# Antibody Fv design against a threonyl-tRNA synthetase editing domain

The target was a protein from Euryarchaeota containing a threonyl-tRNA synthetase editing domain. Its site spanned two helices and an adjoining loop and strand. All structures and binding effects here are model predictions, not experimental findings.

Target sequence: MHLLFKHVDYIYWKTKKKAVKNREELNEENRERRIEEALLVYLAIEEGDSDKIDDAVNEILDVSGRIKAKRIVLFPFIHLFIDKPASPEVSMHILDEITKKLGMEVYRIPFGWYKEYEYRSKGHPLSTLSRRV

Starting Fv: VH: DVQLVESGGGLVQPGGSRKLSCAASGFTVGKRNMHWVRQAPEKGLEWVAYILPVVGNKYYADTVKGRFTISRDNPKNTLFLQMTSLRSEDTAMYYCARHFVGTSGGRLAMDVWGAGTTVTVSS VL: DIQLTQSPASLAVSLGQRVTISCRASESVKSSSYNYLQWYQQKPGQPPKLLIYAASNLASGVPARFSGSGSGTDFSLNIHPVEEDDIAMYFCQQSKSSSFTFGGGTKLEIK

Modelled complex:
């Protein structure tokens, strides 16, 4: 699983067209949203990453602790250039397990939708980090 | 002061329905993992259901799946357990509980519990 | 489901003694370096109270005479010195699987 961290002033997204058949259900809270002061976490989920859930949670908590982030925005990257992406069903399960195990204020950019989005990186030395688990 | 207060218990006939409430104060229910746990006199503690913070995905023990629904009302800061098709084995004290949040551990630990409300399923 | 077996089921001790309560899991509750094992105290007529999380971490406000140890499948709760306020049921709980499970409980009494 590949993780890219952005410490942001804000992240805005708006869902567009459906990208896959098996996708996260939209509601009033996740269709379009702006989150202030967050750790934005891009996740590239691969086959076999069910065994990496705890490692991913540990990396997210480590980075969150170092920048003292109080809220997290998970951004699944189904379209990253990886050899063996996990199925949509497995990807959503892994996201649910990560959300559960973080247990803090966690937002999710909806899996399986095309999105327009923007964010402002805070631009300090720890505002962009990457991890592979 | 952090507090959870359950209500809505009582006597119910087999096959009946009941909705339990859990009023929270001192924290925001929609921003935490929230759980229902029950305790039958014969069985000790049994986890029933939880709801994820924000996204609101719901999970159930196999013993209640399809019959019970966890939900919340964020404006009222209240957690619910809708119970249907009640059976005698559902007789228990029902607790709501808050998930602990910590940077080094305590994931899925339940740090705050309500006093409970009793559901008795009897003819 | 991960089954948790506690021993003993009950015990009675004198004030000031040491108590050890055991919890054995049917499969490992450890993932990476983290043990998904909690201990709760339940006094008569009260809800459970968190004592120990992640096998060995003391919850806020819990006296230092409580301690937890173990890893993987074998865990212990220690109480020393035992005080009258410790009369309760004690439960271990695992949270590694999607189906949370509790041990059967251990009743502590004072002689």
């Amino acid at each position: 699983m590949h993780l890219l961290f952005k410490h942001v002033d804000y992240i805005y997204w708006k869902t567009k067209k459906k990208a896959v058949k098996n996708r996260e259900e939209l509601n009033e809270e996740n269709r379009e949203r702006r989150i202030e002061e967050a750790l934005l976490v891009y996740l590239a989920i691969e086959e076999g990453d069910s065994d990496k859930i705890d490692d991913a949670v540990n990396e997210i908590l480590d980075v969150s602790g170092r920048i003292k982030a109080k809220r997290i925005v998970l951004f699944p990257f189904i379209h990253l250039f990886i050899d063996k992406p996990a199925s949509p069903e497995v990807s959503m399960h892994i996201l649910d397990e990560i959300t559960k195990k973080l247990g803090m204020e966690v937002y999710r950019i909806p899996f399986g939708w095309y999105k327009e989005y923007e964010y402002r990186s805070k631009g300090h030395p720890l505002s962009t980090l990457s991890r592979r688990v | 002061d952090v507090q959870l207060v359950e209500s809505g218990g009582g006597l119910v006939q087999p096959g009946g329905s009941r909705k339990l409430s859990c009023a929270a104060s001192g924290f925001t229910v929609g921003k935490r993992n929230m759980h229902w746990v029950r305790q039958a006199p014969e069985k000790g503690l049994e986890w029933v259901a939880y709801i994820l913070p924000v996204v609101g995905n719901k999970y159930y023990a196999d013993t209640v799946k399809g019959r019970f629904t966890i939900s919340r009302d964020n404006p009222k800061n209240t957690l619910f357990l809708q119970m249907t098709s009640l059976r005698s084995e559902d007789t228990a004290m029902y607790y709501c509980a808050r998930h602990f949040v910590g940077t080094s551990g305590g994931r899925l630990a339940m740090d705050v519990w309500g006093a409970g409300t009793t559901v008795t399923v009897s003819s | 489901d991960i089954q948790l077996t506690q021993s003993p089921a009950s015990l009675a001790v004198s004030l000031g003694q040491r108590v050890t309560i055991s919890c054995r899991a049917s499969e490992s509750v450890k993932s990476s370096s983290y043990n998904y094992l909690q201990w709760y105290q339940q006094k008569p007529g009260q809800p459970p109270k968190l004592l120990i999380y992640a096998a060995s971490n003391l919850a806020s406000g819990v006296p230092a005479r409580f301690s937890g140890s173990g890893s993987g499948t074998d865990f212990s709760l220690n109480i020393h010195p035992v005080e009258e306020d410790d009369i309760a049921m004690y439960f271990c709980q695992q949270s590694k699987s999607s189906s949370f499970t509790f041990g059967g409980g251990t009743k502590l009494e004072i002689k």

Numbering is sequential along each chain. The prefixes H: and L: mark the binder's heavy and light chains; unprefixed residues are the target's.

Initially, the light chain met Asp54, Asp55 and Lys101, while the heavy chain covered Val57, Asn58 and much of the stretch from Asp96 to Arg108. Each step was compared with the baseline, the best design up to that point.

## Step 1: H:p.Val54Trp + H:p.His99Arg

H:Val54, in CDR-H2, rested against Val106 and Tyr107, while H:His99, in CDR-H3, grazed Lys100 and Gly103. According to the model, the pair likely weakened binding greatly. No reliable pose emerged. Tryptophan may have been too bulky, or arginine repelled by Lys100, but neither was tested alone.

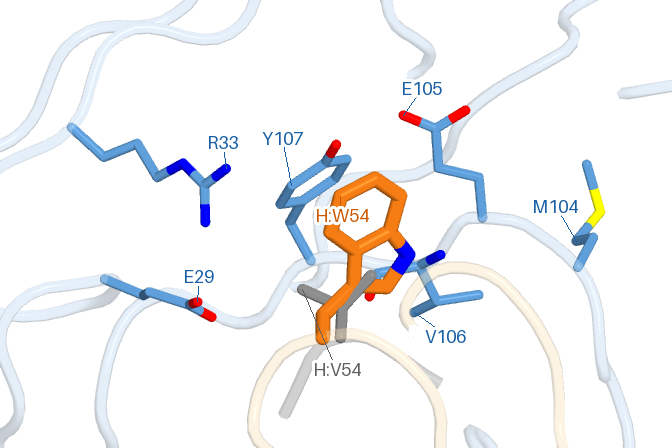
H:p.Val54Trp overlaid on the earlier design's pose near Val106 and Tyr107, with the old side chain gray, the new one orange and target residues blue. Here and below, any dashes link polar atoms that lie close in one sampled model; some don't hold up in repeat predictions, and the text doesn't count them.

## Step 2: H:p.Ser104Val

H:Ser104, in CDR-H3, had no lasting target contact. With valine there, the binder was expected to underperform the baseline. Its placement became uncertain, and no lost contact explained why.

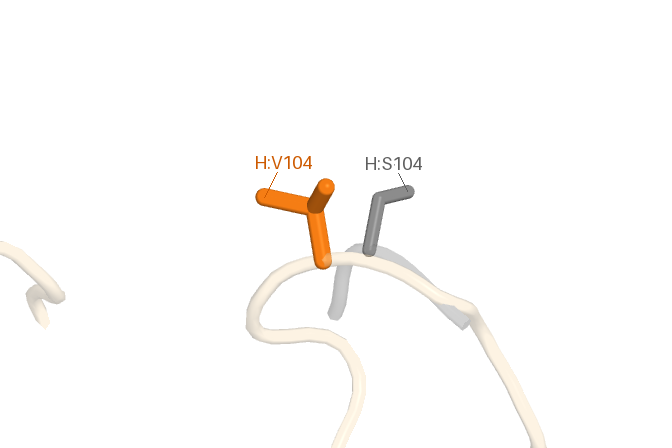
H:p.Ser104Val, with no target residue close enough to draw.

## Step 3: L:p.Ser31Asp + L:p.Tyr36Leu

Both CDR-L1 residues lay against Asp54 and hydrogen-bonded to it, and L:Tyr36 also bonded to Lys101. The predicted verdict against the baseline was far worse. The complex could not be modelled confidently. Aspartate probably faced a like charge and leucine lacked the hydroxyl, so either could have contributed.

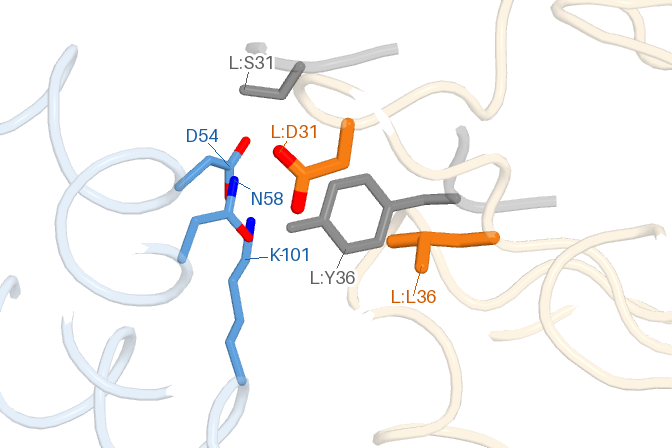
L:p.Ser31Asp + L:p.Tyr36Leu beside Asp54, Asn58 and Lys101.

## Step 4: H:p.Val55Pro

H:Val55, in CDR-H2, leaned on Arg108. The model indicated that proline likely caused a large loss of binding. No dependable pose remained. Proline restricts the backbone and may have shifted the loop in a way this baseline could not accommodate.

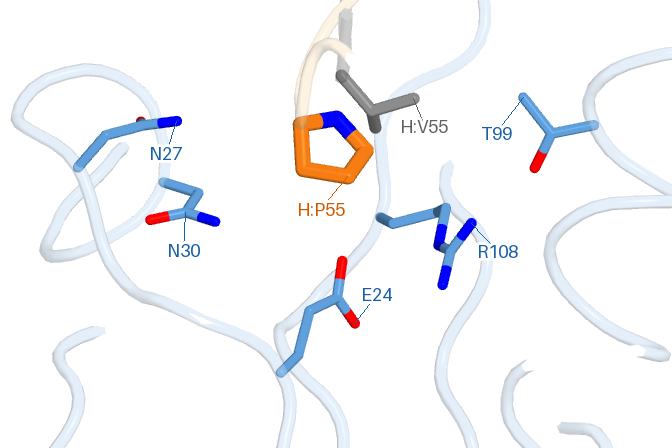
H:p.Val55Pro near Asn27, Thr99 and Arg108.

## Step 5: H:p.Asn57Tyr + L:p.Tyr36Asn

H:Asn57, in CDR-H2, hydrogen-bonded to Asp96, and L:Tyr36 bridged Asp54 and Lys101. With both edits, the binder was predicted to fall far below the baseline. The binding geometry was unresolved. Tyrosine might have crowded Asp96, or asparagine fallen short of the old ring's partners.

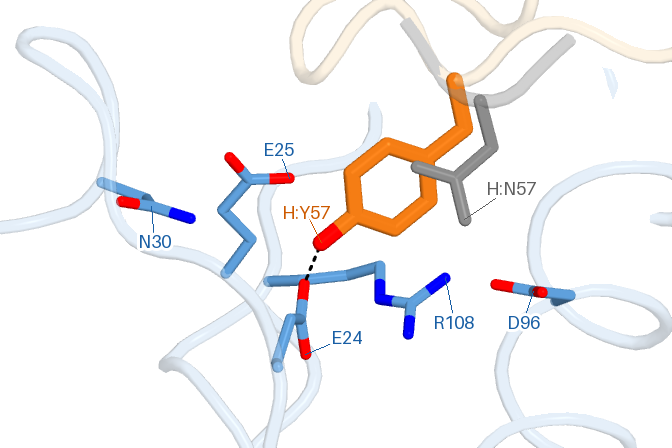
H:p.Asn57Tyr near Asp96 and Arg108.

## Step 6: L:p.Ser98Asp

L:Ser98, in CDR-L3, only brushed Lys100. Variant and baseline were computed to be about equivalent. Aspartate formed a salt bridge with Lys100 but sat near the similarly charged Glu97, and H:Val55 lost touch with Arg108. These effects may have cancelled, and the edit was not kept.

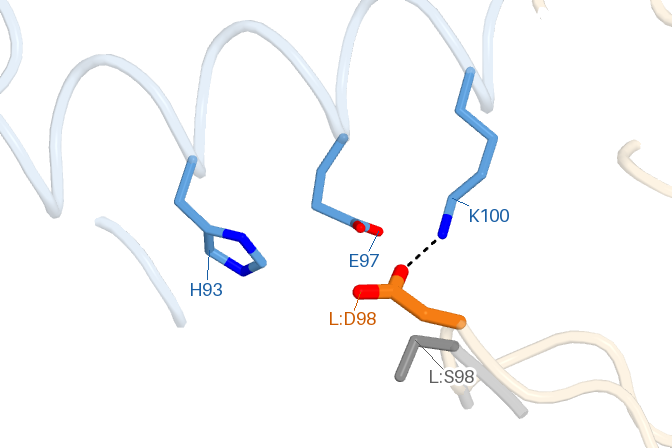
L:p.Ser98Asp with His93, Glu97 and Lys100.

## Step 7: H:p.Asn57Thr

This edit replaced the H:Asn57 amide that bonded to Asp96. By the model's account, it likely left binding about unchanged. Threonine preserved the hydrogen bond and nestled against Asp96, suggesting that either small donor would serve. The baseline retained asparagine.

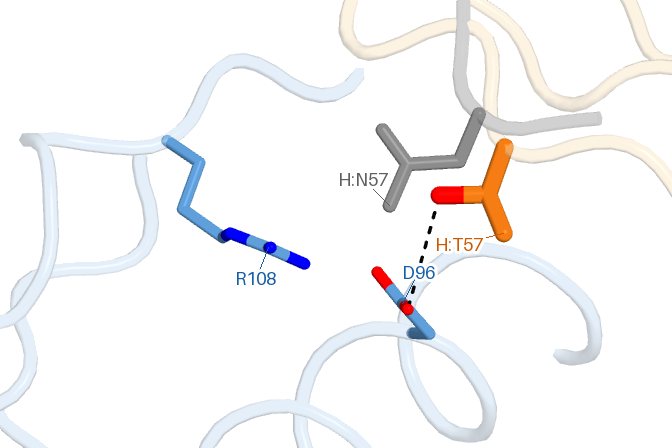
H:p.Asn57Thr with Asp96 and Arg108.

## Step 8: L:p.Ser32Thr

L:Ser32, in CDR-L1, sat against Asp54 and hydrogen-bonded to Asp55. Carrying threonine, the binder was expected to trail the baseline badly. The model found no convincing pose. Since the hydroxyl remained, the added methyl may have crowded the aspartates or disturbed the loop.

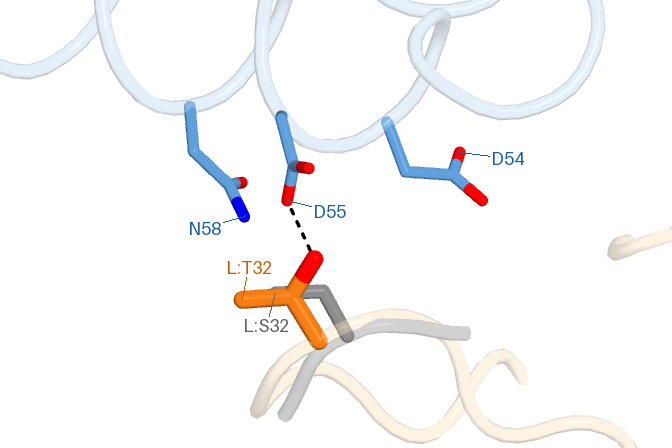
L:p.Ser32Thr beside Asp54, Asp55 and Asn58.

## Step 9: H:p.Val55Pro + H:p.His99Gln

H:Val55 contacted Arg108, and H:His99 lay at the fringe of Lys100 and Gly103. The pair was predicted to bind better than the baseline, and both edits were carried forward.

H:Gln99 hydrogen-bonded to the Lys100 backbone, and H:Pro55 met Asn27. Elsewhere, H:Asn74 gained a bond to Glu29 and H:Val54 left Val106. Because proline alone had fared badly, glutamine apparently made the difference, perhaps by anchoring CDR-H3. Whether proline helped alongside it remained unknown.

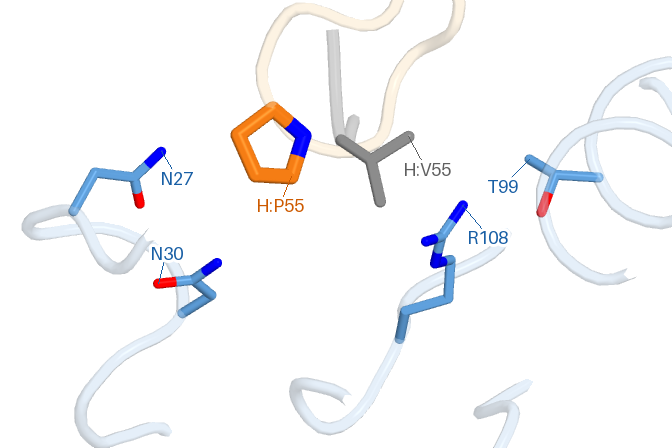
H:p.Val55Pro with Asn27, Asn30, Thr99 and Arg108.

## Step 10: H:p.Ser104Val

On the new baseline, H:Ser104 still lacked a stable partner. The model suggested that valine likely diminished binding. It found no steady contact either, so a nonpolar group may have been left exposed for no return.

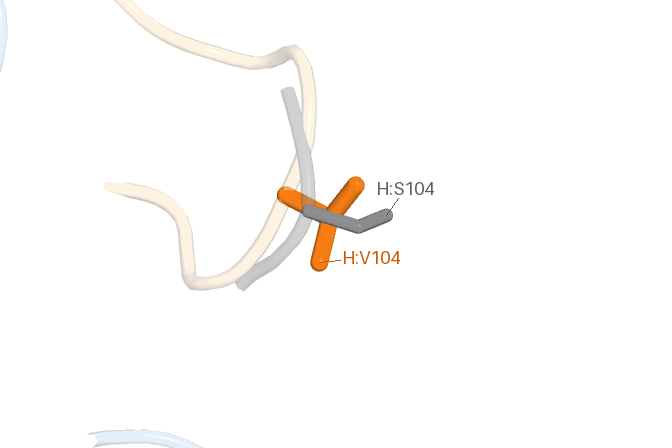
H:p.Ser104Val, with no target residue within drawing range.

## Step 11: H:p.Arg107Gly

H:Arg107, in CDR-H3, lay along Val57 and Lys101 and hydrogen-bonded to Asn58. With glycine, the binder was predicted to lag far behind the baseline. No trustworthy pose was obtained. Removing the side chain presumably gave up contacts with both helices and loosened the loop.

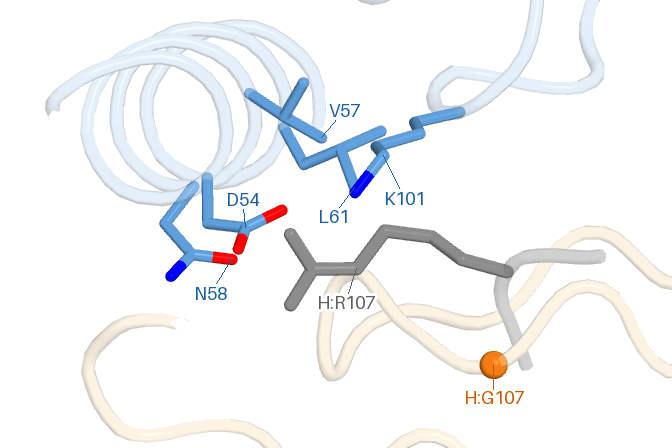
H:p.Arg107Gly near Asp54, Val57, Asn58, Leu61 and Lys101.

## Step 12: H:p.Leu108Pro

H:Leu108, also in CDR-H3, pressed against Lys100 and Lys101. Set against the baseline, the variant was computed to be far worse. Its position on the target was uncertain. Proline probably could not cover the lysines' nonpolar stems as leucine had, and may have distorted the backbone.

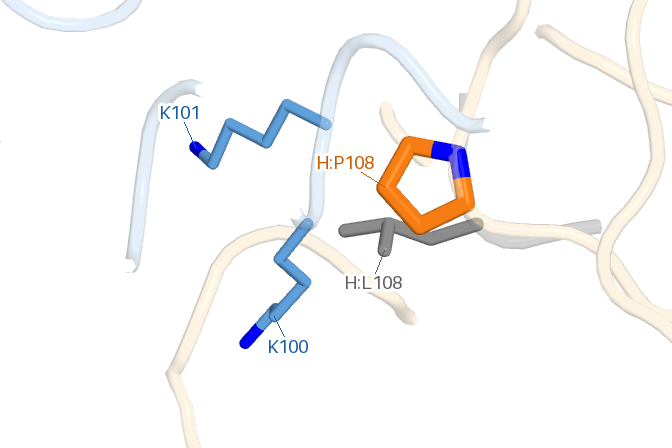
H:p.Leu108Pro beside Lys100 and Lys101.

## Step 13: H:p.Val54Thr + L:p.Ser32Asn

H:Val54 now touched Tyr107 and Arg108, while L:Ser32 still engaged Asp54 and Asp55. In the model, the pair likely reduced binding sharply. No clear pose survived. Threonine made a nonpolar contact more polar, and asparagine enlarged a position that had already resisted threonine; their effects could not be separated.

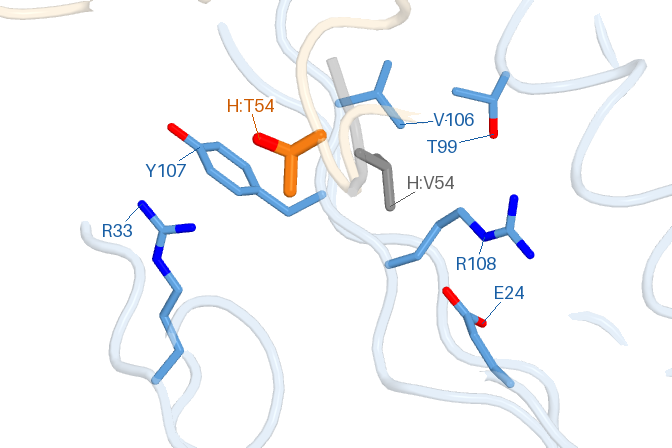
H:p.Val54Thr near Val106, Tyr107 and Arg108.

## Step 14: L:p.Ser98Asp

L:Ser98 again made only glancing contact with Lys100. With aspartate included, the binder was expected to outbind the baseline, and the edit was kept.

As before, it paired with Lys100 close to Glu97. The H:Asn74 bond to Glu29 disappeared, as did the packing of L:Ser31 on Asp54. The salt bridge may have counted for more with H:Gln99 holding the same lysine's backbone, although the contacts did not establish this.

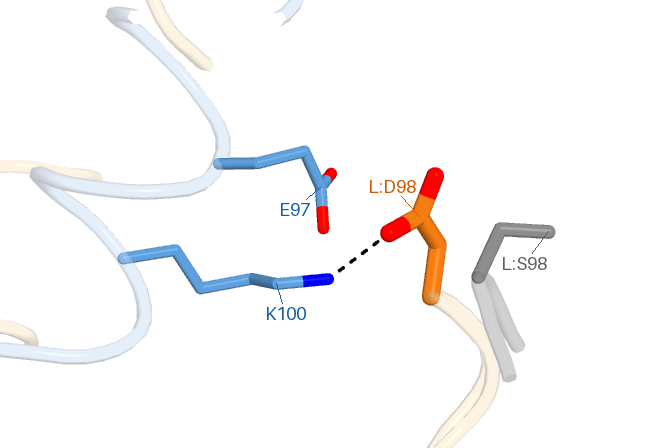
L:p.Ser98Asp with Glu97 and Lys100.

## Step 15: H:p.Ser104Val

H:Ser104 now just reached Leu61. The predicted comparison with the baseline came out better, and valine was retained. It packed against Leu61, a nonpolar partner suited to its methyl groups. Only L:Asp98 distinguished this baseline from that of step 10, so that edit may have brought the loop within reach.

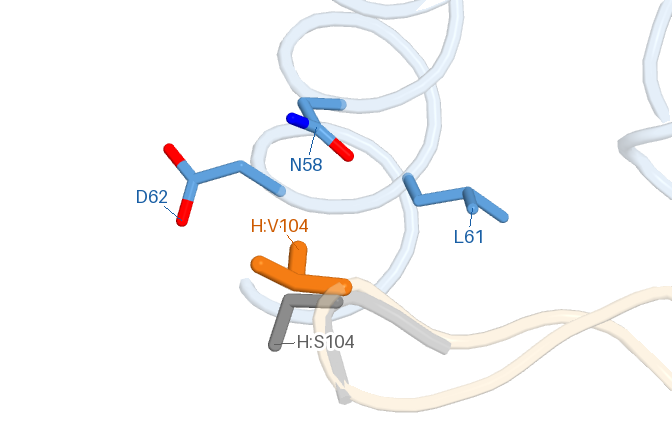
H:p.Ser104Val with Asn58, Leu61 and Asp62.

## The resulting design

The best design carried H:p.Val55Pro + H:p.His99Gln + H:p.Ser104Val + L:p.Ser98Asp. It was predicted to bind far better than the starting Fv, with moderate confidence in the interface.

Final Fv: VH: DVQLVESGGGLVQPGGSRKLSCAASGFTVGKRNMHWVRQAPEKGLEWVAYILPVPGNKYYADTVKGRFTISRDNPKNTLFLQMTSLRSEDTAMYYCARQFVGTVGGRLAMDVWGAGTTVTVSS VL: DIQLTQSPASLAVSLGQRVTISCRASESVKSSSYNYLQWYQQKPGQPPKLLIYAASNLASGVPARFSGSGSGTDFSLNIHPVEEDDIAMYFCQQSKSDSFTFGGGTKLEIK

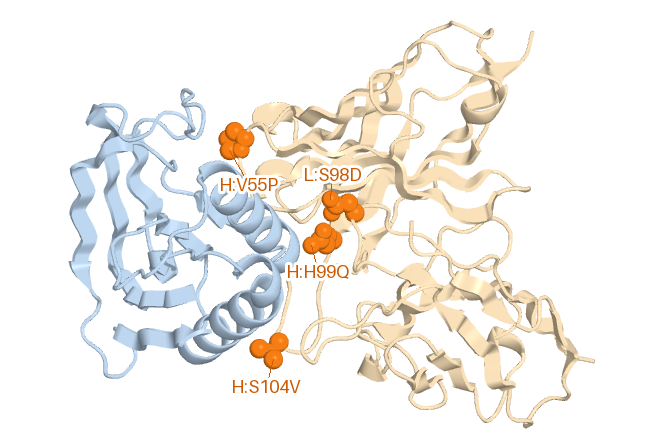
The final complex, with the target pale blue, the binder pale orange and side chains differing from the start as orange spheres.

## What the target wanted

The predictions favored surrounding Lys100. H:Gln99 and H:Asn33 bonded to its backbone, H:Tyr50, H:Leu52 and H:Leu108 packed against it, and L:Asp98 met its charge. Along the adjoining loop and strand, H:Gly102 made a backbone bond to Leu102, H:Val101 covered Met104 and H:Lys31 touched Glu105.

The acidic patches suited hydrogen-bond donors: L:Ser31 and L:Tyr36 at Asp54, and H:Tyr59 with H:Asn57 or H:Thr57 at Asp96. The long, positive H:Arg107 spanned both helices and finished in a salt bridge with Asp54. A small hydrophobic residue at H:104 helped only once it could reach Leu61.

The predictions argued against removing H:Arg107, putting proline at H:108, enlarging L:Ser32, or using H:Pro55 without H:Gln99. Replacing H:Val54 or L:Tyr36, or placing an acid at L:31, also looked risky, though these were tried only in pairs. Because the same edit could fare differently as the baseline changed, the predictions favored securing the Lys100 contacts before extending toward Leu61.